# Minibinder design against a Cupriavidus DUF2478 domain-containing protein

Target sequence: MPQDSHRGSKPDHAGDSTAQVLPIAAIVHADHAGTDRLLTKFVDGLRHAGLRIHGLVQERAENGDKTSTMLVDQHSGQRYPLFQNLGSGSTSCCVDAGSIAAASVAMRRAVEARPDLCVANRFGGLEAQGGGLAAEMLNVAAAGIPLLTIFSNDYLRAWRAFTGDSGTELQPSIEAMYLWFAGLRARHARS

Starting binder sequence: MDNDFIDSMDEDELRDALEAMAELIQLMARRSPKGDEDKLEDLIDAFEELAEAYEAKVKRRKK

Computed backbone of the complex, before any changes:
Amino acid sequence: MPQDSHRGSKPDHAGDSTAQVLPIAAIVHADHAGTDRLLTKFVDGLRHAGLRIHGLVQERAENGDKTSTMLVDQHSGQRYPLFQNLGSGSTSCCVDAGSIAAASVAMRRAVEARPDLCVANRFGGLEAQGGGLAAEMLNVAAAGIPLLTIFSNDYLRAWRAFTGDSGTELQPSIEAMYLWFAGLRARHARS
Amino acid sequence: MDNDFIDSMDEDELRDALEAMAELIQLMARRSPKGDEDKLEDLIDAFEELAEAYEAKVKRRKK
């Protein structure tokens, strides 16, 4: 007999529409900078509507160099370098441990503040292995706070394991993000 | 354009999402008319896409 898996990811009908779905979603990207801009646009739109947003997004410096990427705290506006500054001769794009620690603090504060949305800049290699911001992201979602992040298709399998197939995968479009968020707000308001 | 997310929603879910999106539109329209037209337009475009999906579901149910 079939035992598991084939349909376990999604409920069939409205009666189970929220029971097996965590309020965690990710944009599956193929274009790094374009997807970061979409996330920023979405967050700015919600903030403009008066909603409280916490978490981290990525921005590049105006010269566009990848190693100049900054993490931006969406609540405080504080900025942290994503990568270590090892000088121009470095071949390593090592993630700055101090910046990840600061991001972790920001995410943990989101659980207490209970914002309308929390964003995590990436679900990437560190998170795929259970490190980085992985624990913080799950804690935010477990608290019932909508969490939105971004991953490249290379991490699709790890993302599904991370969420236990209870997350939502979004196309990189502003419409998909608004639909996901509006659906969560509708369910919350009615219960 | 569209994705499995919209296609997976039933008629009641689409209606509830439309109501929630209308509320977001009202919140955005009230807070600042200046400098936010593109953000409001994005939200209205999403609302219109959702409304088309809802109307299609209603039309099929009448059969």

All structures and binding outcomes here come from computation, not measurement.

## Helices 2 and 3 and the loop between them

Round 1 tries Leu27Trp/Ala46Arg, and predicted affinity goes down. In the starting design, which is the first template, binder Leu27 on helix 2 grazes target Ala49, and binder Ala46 on helix 3 rests against target Glu175. The variant has no reliable pose, so its contacts cannot be read. Both side chains grow considerably and either might crowd the interface. The template stays.

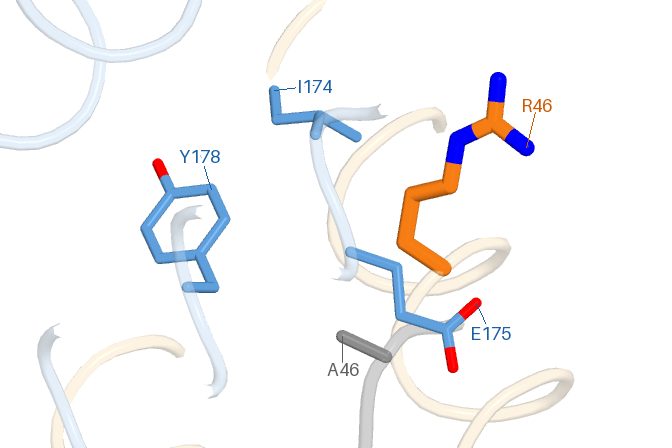
Ala46Arg near target Ile174, Glu175 and Tyr178, with the old side chain gray, the new one orange and target residues blue. Only one of the repeated predictions is pictured each time, with dashes for its possible hydrogen bonds; the text goes by what most predictions agree on, which may be fewer bonds.

In round 2, Leu18Ile/Asp36His is predicted to bind far better than the template, and replaces it. Binder position 18, on helix 2, has no lasting target contact with either residue. In the loop, binder Asp36 packs and hydrogen-bonds with target His48, whereas His36 only packs, perhaps benefiting from ring-to-ring contact. Elsewhere, binder Glu23 gains a salt bridge to target Arg185, binder Leu24 reaches target Phe181, and binder Arg31 shifts its packing from target Ala49 and Gly50 to His48. The gain may reflect this wider resettling, and belongs to the pair.

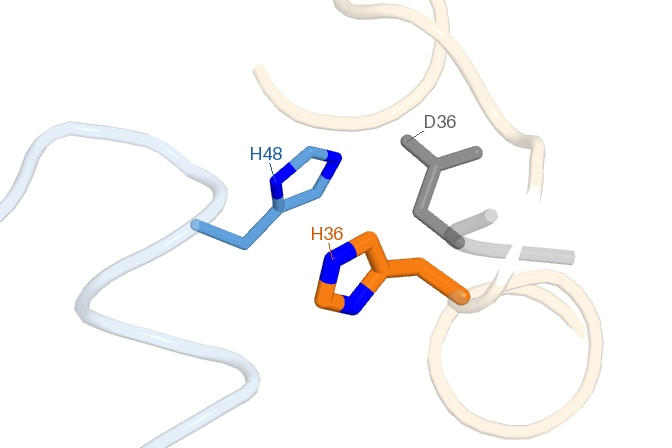
Asp36His beside target His48.

With Lys39His/Asp45Arg in round 3, the binder is predicted to outperform the template, and both helix 3 replacements are carried forward. Binder His39 covers target Lys41, Asp44 and Gly45, as the lysine does. Binder Asp45 sits near the like charge of target Glu175, while Arg45 forms a salt bridge with it. Turning repulsion into attraction is a plausible explanation, though neither replacement is tested alone.

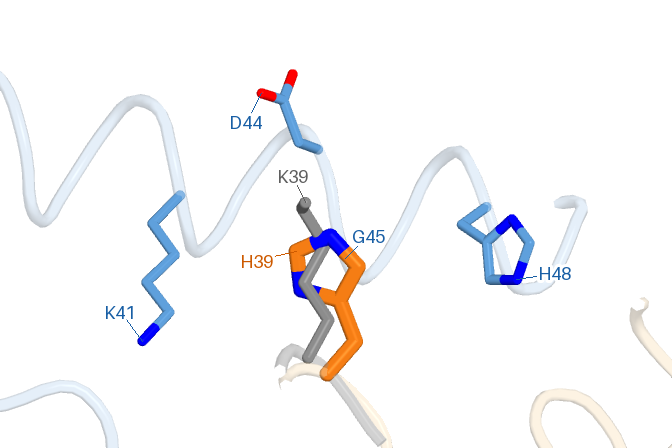
Lys39His with target Lys41, Asp44, Gly45 and His48.

In round 4, Glu13Met/Leu24Asn makes the modelled binder much less sticky toward the target. Both positions are on helix 2, and residue 13 only brushes target Arg187 before and after. Binder Leu24 packs against target Phe181, while Asn24 hydrogen-bonds to target Arg185 instead. Binder Ala20 loses target Ala182, and the loop loses contacts with target His48. A polar bond seems a poor trade for nonpolar packing here, and the template is kept.

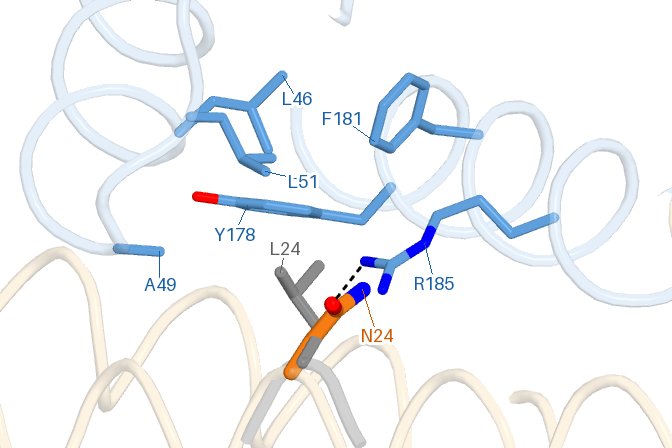
Leu24Asn among target Leu51, Tyr178, Phe181 and Arg185.

The Ser8His/Glu49Lys variant of round 5 is expected to bind about as well as the template, which stays. Binder position 8, on helix 1, makes no regular target contact either way. On helix 3, binder Lys49 keeps the packing of Glu49 against target Glu175 and removes a like-charge pairing, but forms no salt bridge. Relieving that repulsion apparently offers little.

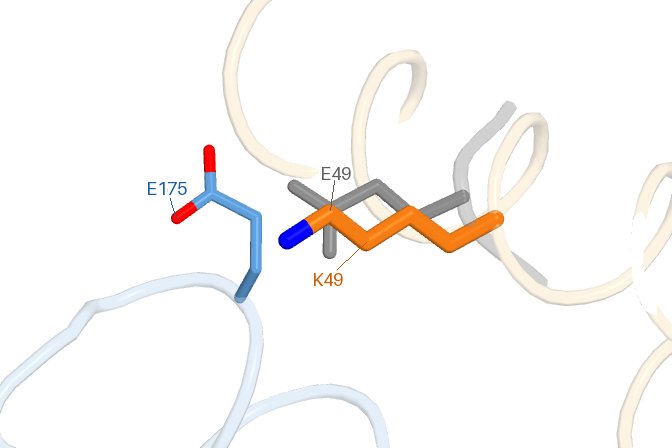
Glu49Lys next to target Glu175.

## Around target His48 and Phe181

Round 6 tries Met28Phe/Ser32Ala, and predicted affinity falls steeply. Binder Met28, on helix 2, lies over target Gly45, His48 and Ala49; Phe28 leaves His48 and adds target Leu46 and Tyr178. In the loop, binder Ser32 has a backbone hydrogen bond to target His48, which Ala32 hardly reaches. Binder His39 also loses target Asp44. The two replacements together may unsettle this patch, and neither is kept.

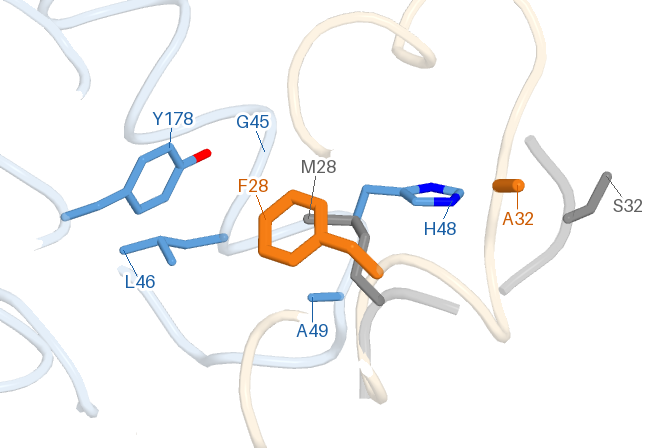
Met28Phe/Ser32Ala with target Gly45, Leu46, His48, Ala49 and Tyr178.

Versus the template, round 7's Glu13Lys/Leu24Met is predicted to bind worse and is set aside. Binder Lys13 gives up the marginal contact of Glu13 with target Arg187. Binder Met24 keeps the leucine's packing on target Phe181 and adds Ala182, so the contacts do not explain the decline. Branched leucine may fit better than flexible methionine, or the lysine may be unwelcome near the target's arginines.

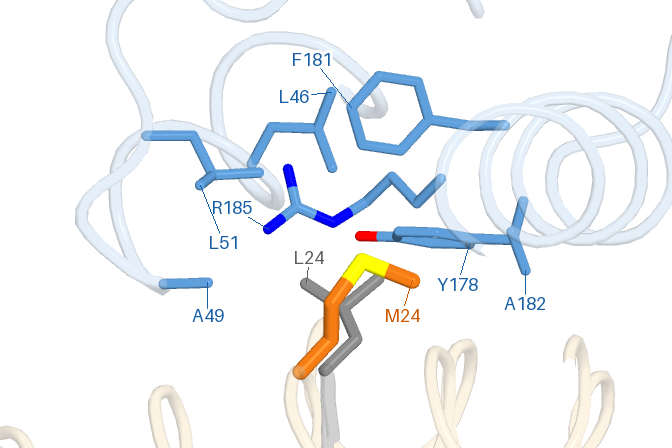
Leu24Met among target Leu51, Phe181, Ala182 and Arg185.

With Arg31Ala/His36Asp in round 8, the binder is predicted to underperform the template, which stays. Binder Arg31 packs on target His48 and hydrogen-bonds to its backbone, but the short Ala31 scarcely reaches it. Binder Asp36 adds a hydrogen bond to the packing that His36 makes there, while binder Ser32 loses its backbone bond. As in round 2, the design with His36 does better, although reduced coverage at position 31 could also be responsible.

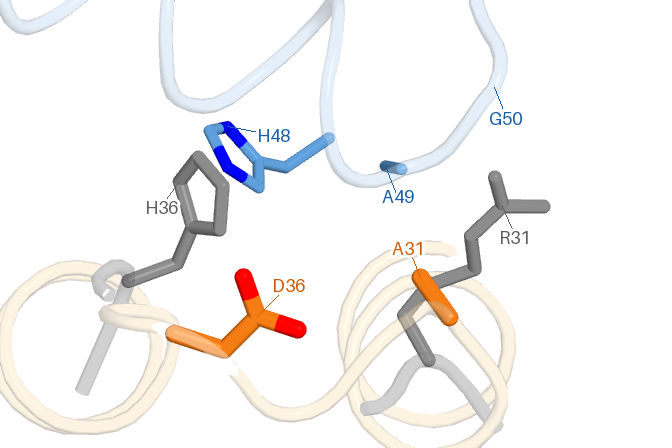
Arg31Ala/His36Asp beside target His48, Ala49 and Gly50.

In round 9, Arg31His/Leu50Ile leaves the modelled binder about as sticky as the template and is not adopted. Binder His31 trades the arginine's hydrogen bond and packing at target His48 for packing on target Ala49 and Gly50. On helix 3, binder Ile50 meets target Leu179 just as Leu50 does. The arginine's bond thus looks dispensable when another sizeable side chain covers the area.

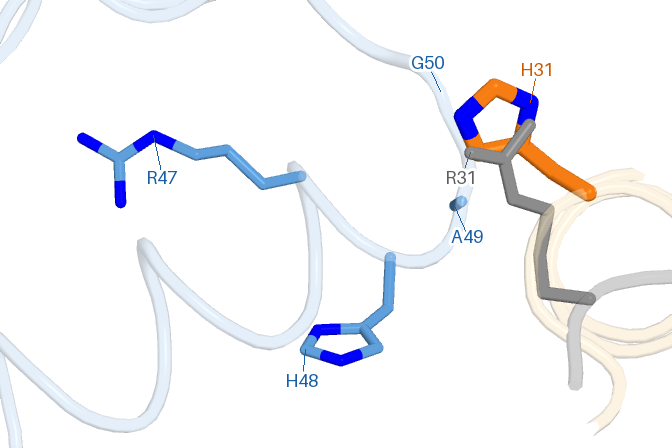
Arg31His with target Arg47, His48, Ala49 and Gly50.

## The charged rim and the helix 2 flank

The Glu13Arg/Glu49Asp variant of round 10 is expected to match the template in binding, so nothing changes. Binder Arg13 exchanges a faint contact with target Arg187 for a spot near the like charge of Arg190. Binder Asp49, like Glu49, packs on target Glu175 despite their shared charge, and binder Arg45 loses its salt bridge. The contacts do not show why this costs so little. The tolerance at position 13 does point toward position 24 as the cause in rounds 4 and 7.

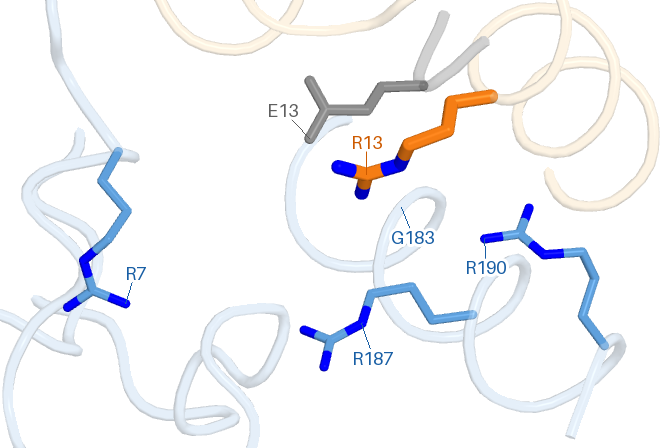
Glu13Arg near target Arg7, Gly183, Arg187 and Arg190.

Round 11 tries Ser8Asp/Leu27Ile, and predicted affinity is essentially flat. Binder position 8 again has no lasting contact, and binder Ile27 packs on target Ala49 as Leu27 does. This exchange of similar nonpolar side chains seems easily accommodated, even though the loop sheds some contact with target His48. The template is retained.

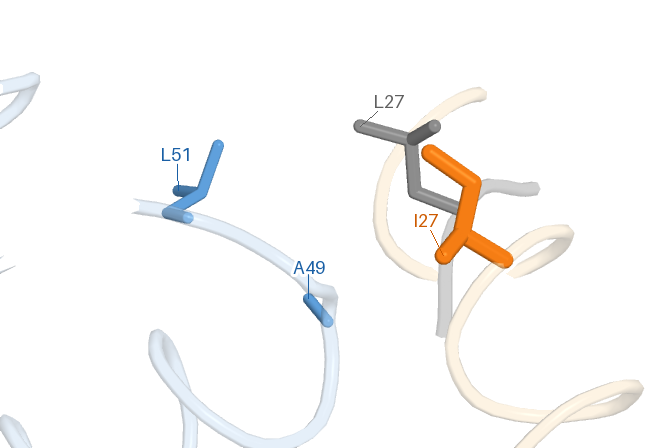
Leu27Ile beside target Ala49 and Leu51.

## Helix 1 and the target Leu179 patch

Versus the template, round 12's Phe5Ile/Glu49Ile is predicted to bind better, and becomes the new template. On helix 1, binder Phe5 packs on target Thr168, Leu179 and Trp180; Ile5 keeps the last two and swaps Thr168 for Leu170. Binder Ile49 still touches target Glu175, now without a like charge, and also reaches Leu179. Since removing the negative charge does little in round 5, better nonpolar packing is the likelier reason, though the two contributions cannot be separated.

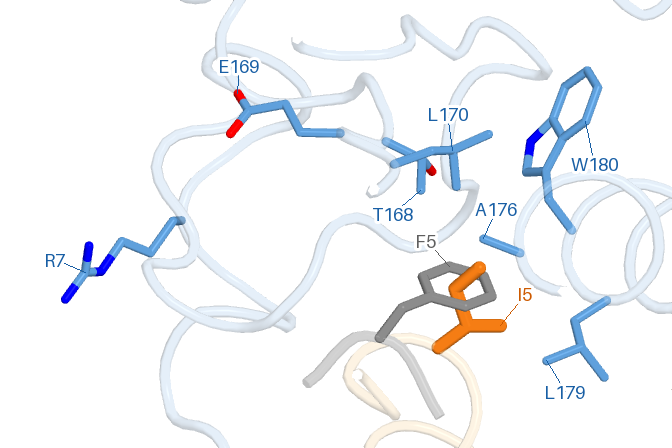
Phe5Ile with target Thr168, Leu170, Leu179 and Trp180.

## The N-terminus and the target His48 edge

With Asn3Pro/Arg31His in round 13, the binder is predicted to perform like the template, which stays. Binder position 3, in the N-terminal loop, holds no target contact with either residue. Binder His31 lacks the arginine's bond to the backbone of target His48 but packs across His48, Ala49 and Gly50, and binder Ser32 now bonds to that backbone. The loop appears to have more than one workable arrangement.

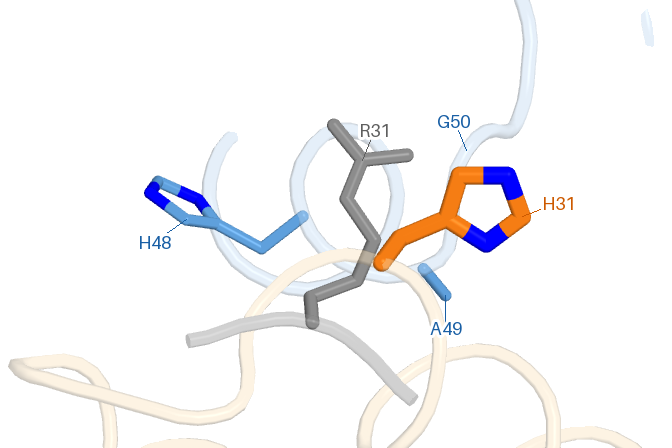
Arg31His against target His48, Ala49 and Gly50.

## The central helical face

In round 14, Asn3Pro/Ala17Ser makes the modelled binder no more or less sticky, and is not carried forward. Binder Pro3 again has no steady contact. On helix 2, binder Ser17 skims target Ala182, Gly183 and Ala186 like the alanine, so the hydroxyl apparently adds little. Binder Ile5 loses target Leu179 and Trp180 without an evident penalty, a caution against leaning on any single modelled contact.

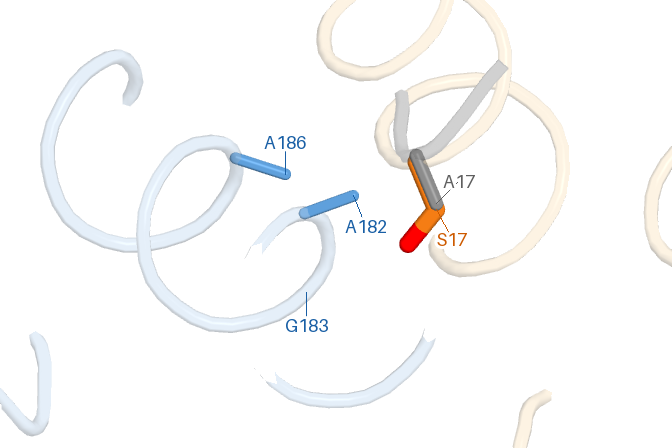
Ala17Ser facing target Ala182, Gly183 and Ala186.

The Asp2Leu/Met21Phe variant of round 15 is expected to bind far less tightly than the template, and is dropped. At the N-terminus, binder Asp2 touches target Gln171, whereas Leu2 moves to target Glu175 and Ala176. On helix 2, binder Phe21 meets the same target residues as Met21: Tyr178, Leu179 and Ala182. However, binder Asp42 loses target Tyr178 and binder Ile49 loses target Leu179. The rigid ring may displace helix 3, although the shifted N-terminus could also matter.

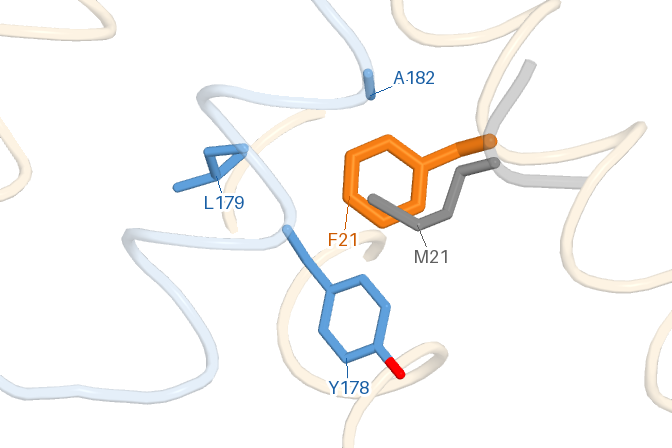
Met21Phe against target Tyr178, Leu179 and Ala182.

Round 16 tries Met28Phe/Asp38Glu, and predicted affinity holds level, leaving the template in place. Binder Phe28 keeps the methionine's contacts with target His48 and Ala49 but not Gly45. On helix 3, binder Glu38 preserves the salt bridge of Asp38 to target Lys41 and adds packing. Phenylalanine can evidently fit here, so round 6 may reflect Ser32Ala or the combination, bearing in mind that the template and partner replacement differ.

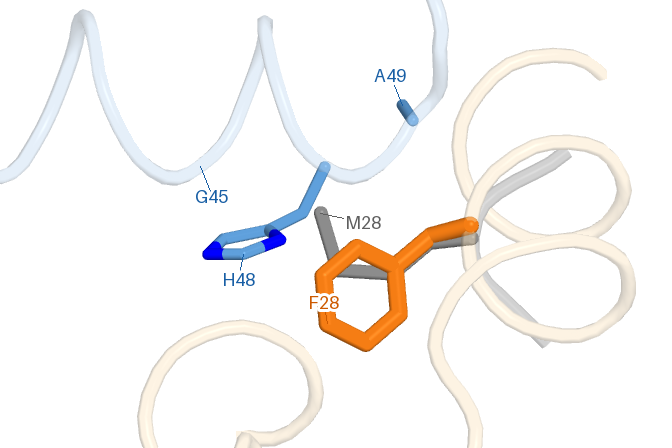
Met28Phe over target Gly45, His48 and Ala49.

Versus the template, round 17's Leu27Glu/Leu43Phe is predicted to bind about equally well and is not adopted. Binder Glu27 packs on target Ala49 like the leucine, suggesting that this position need not be nonpolar. On helix 3, binder Phe43 keeps the contact of Leu43 with target Tyr178 and adds Gly45 and Ala49. Meanwhile binder Met21 loses target Leu179 and binder Arg31 loses target His48, which may offset the extra coverage.

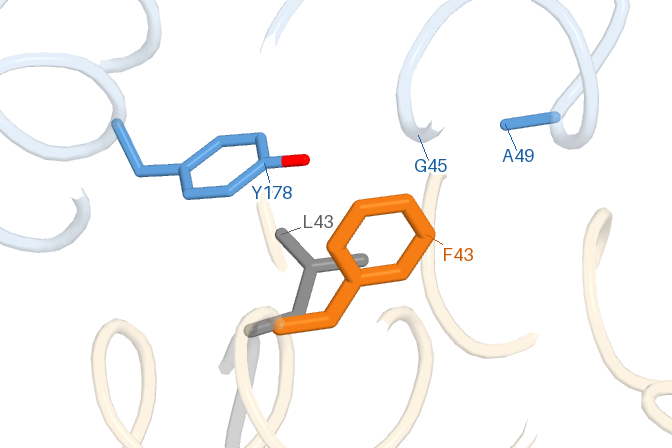
Leu43Phe with target Gly45, Ala49 and Tyr178.

## The resulting design

The best design is the round 12 template, carrying Phe5Ile/Leu18Ile/Asp36His/Lys39His/Asp45Arg/Glu49Ile. It is predicted to bind far better than the starting design, with a confidently modelled interface.

Final binder sequence: MDNDIIDSMDEDELRDAIEAMAELIQLMARRSPKGHEDHLEDLIRAFEILAEAYEAKVKRRKK

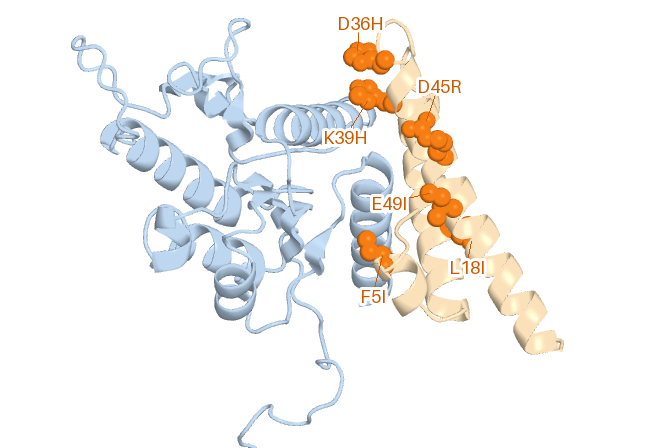
The whole final complex, with the target pale blue, the binder pale orange and side chains that differ from the start as orange spheres.

## What the target wants from a binder

The predictions favor aliphatic packing on the target surface formed by Leu170 and Tyr178 through Ala182. Binder Ile5, Ile6, Met21, Ile49 and Leu50 surround target Leu179, binder Leu43 meets target Tyr178, and binder Leu24 meets target Leu51 and Phe181. Leucine is the preferred residue of those tried at 24.

Around target His48, the predictions favor histidine at binder position 36, serine at 32, arginine or histidine at 31, and methionine or possibly phenylalanine at 28. At the rim, the favored design has binder His39 over target Asp44 and Gly45, and complementary charges elsewhere: binder Asp38 and Asp42 with target Lys41, binder Arg45 with target Glu175, and binder Asp16 with target Arg190. Binder positions 3, 8 and 13 appear permissive.

The predictions disfavor replacing binder Leu24, and the pairs Leu27Trp/Ala46Arg, Met28Phe/Ser32Ala, Arg31Ala/His36Asp and Asp2Leu/Met21Phe. Because replacements come in pairs, these preferences remain inferences, but added bulk or an extra hydrogen bond does not reliably raise predicted affinity for this target.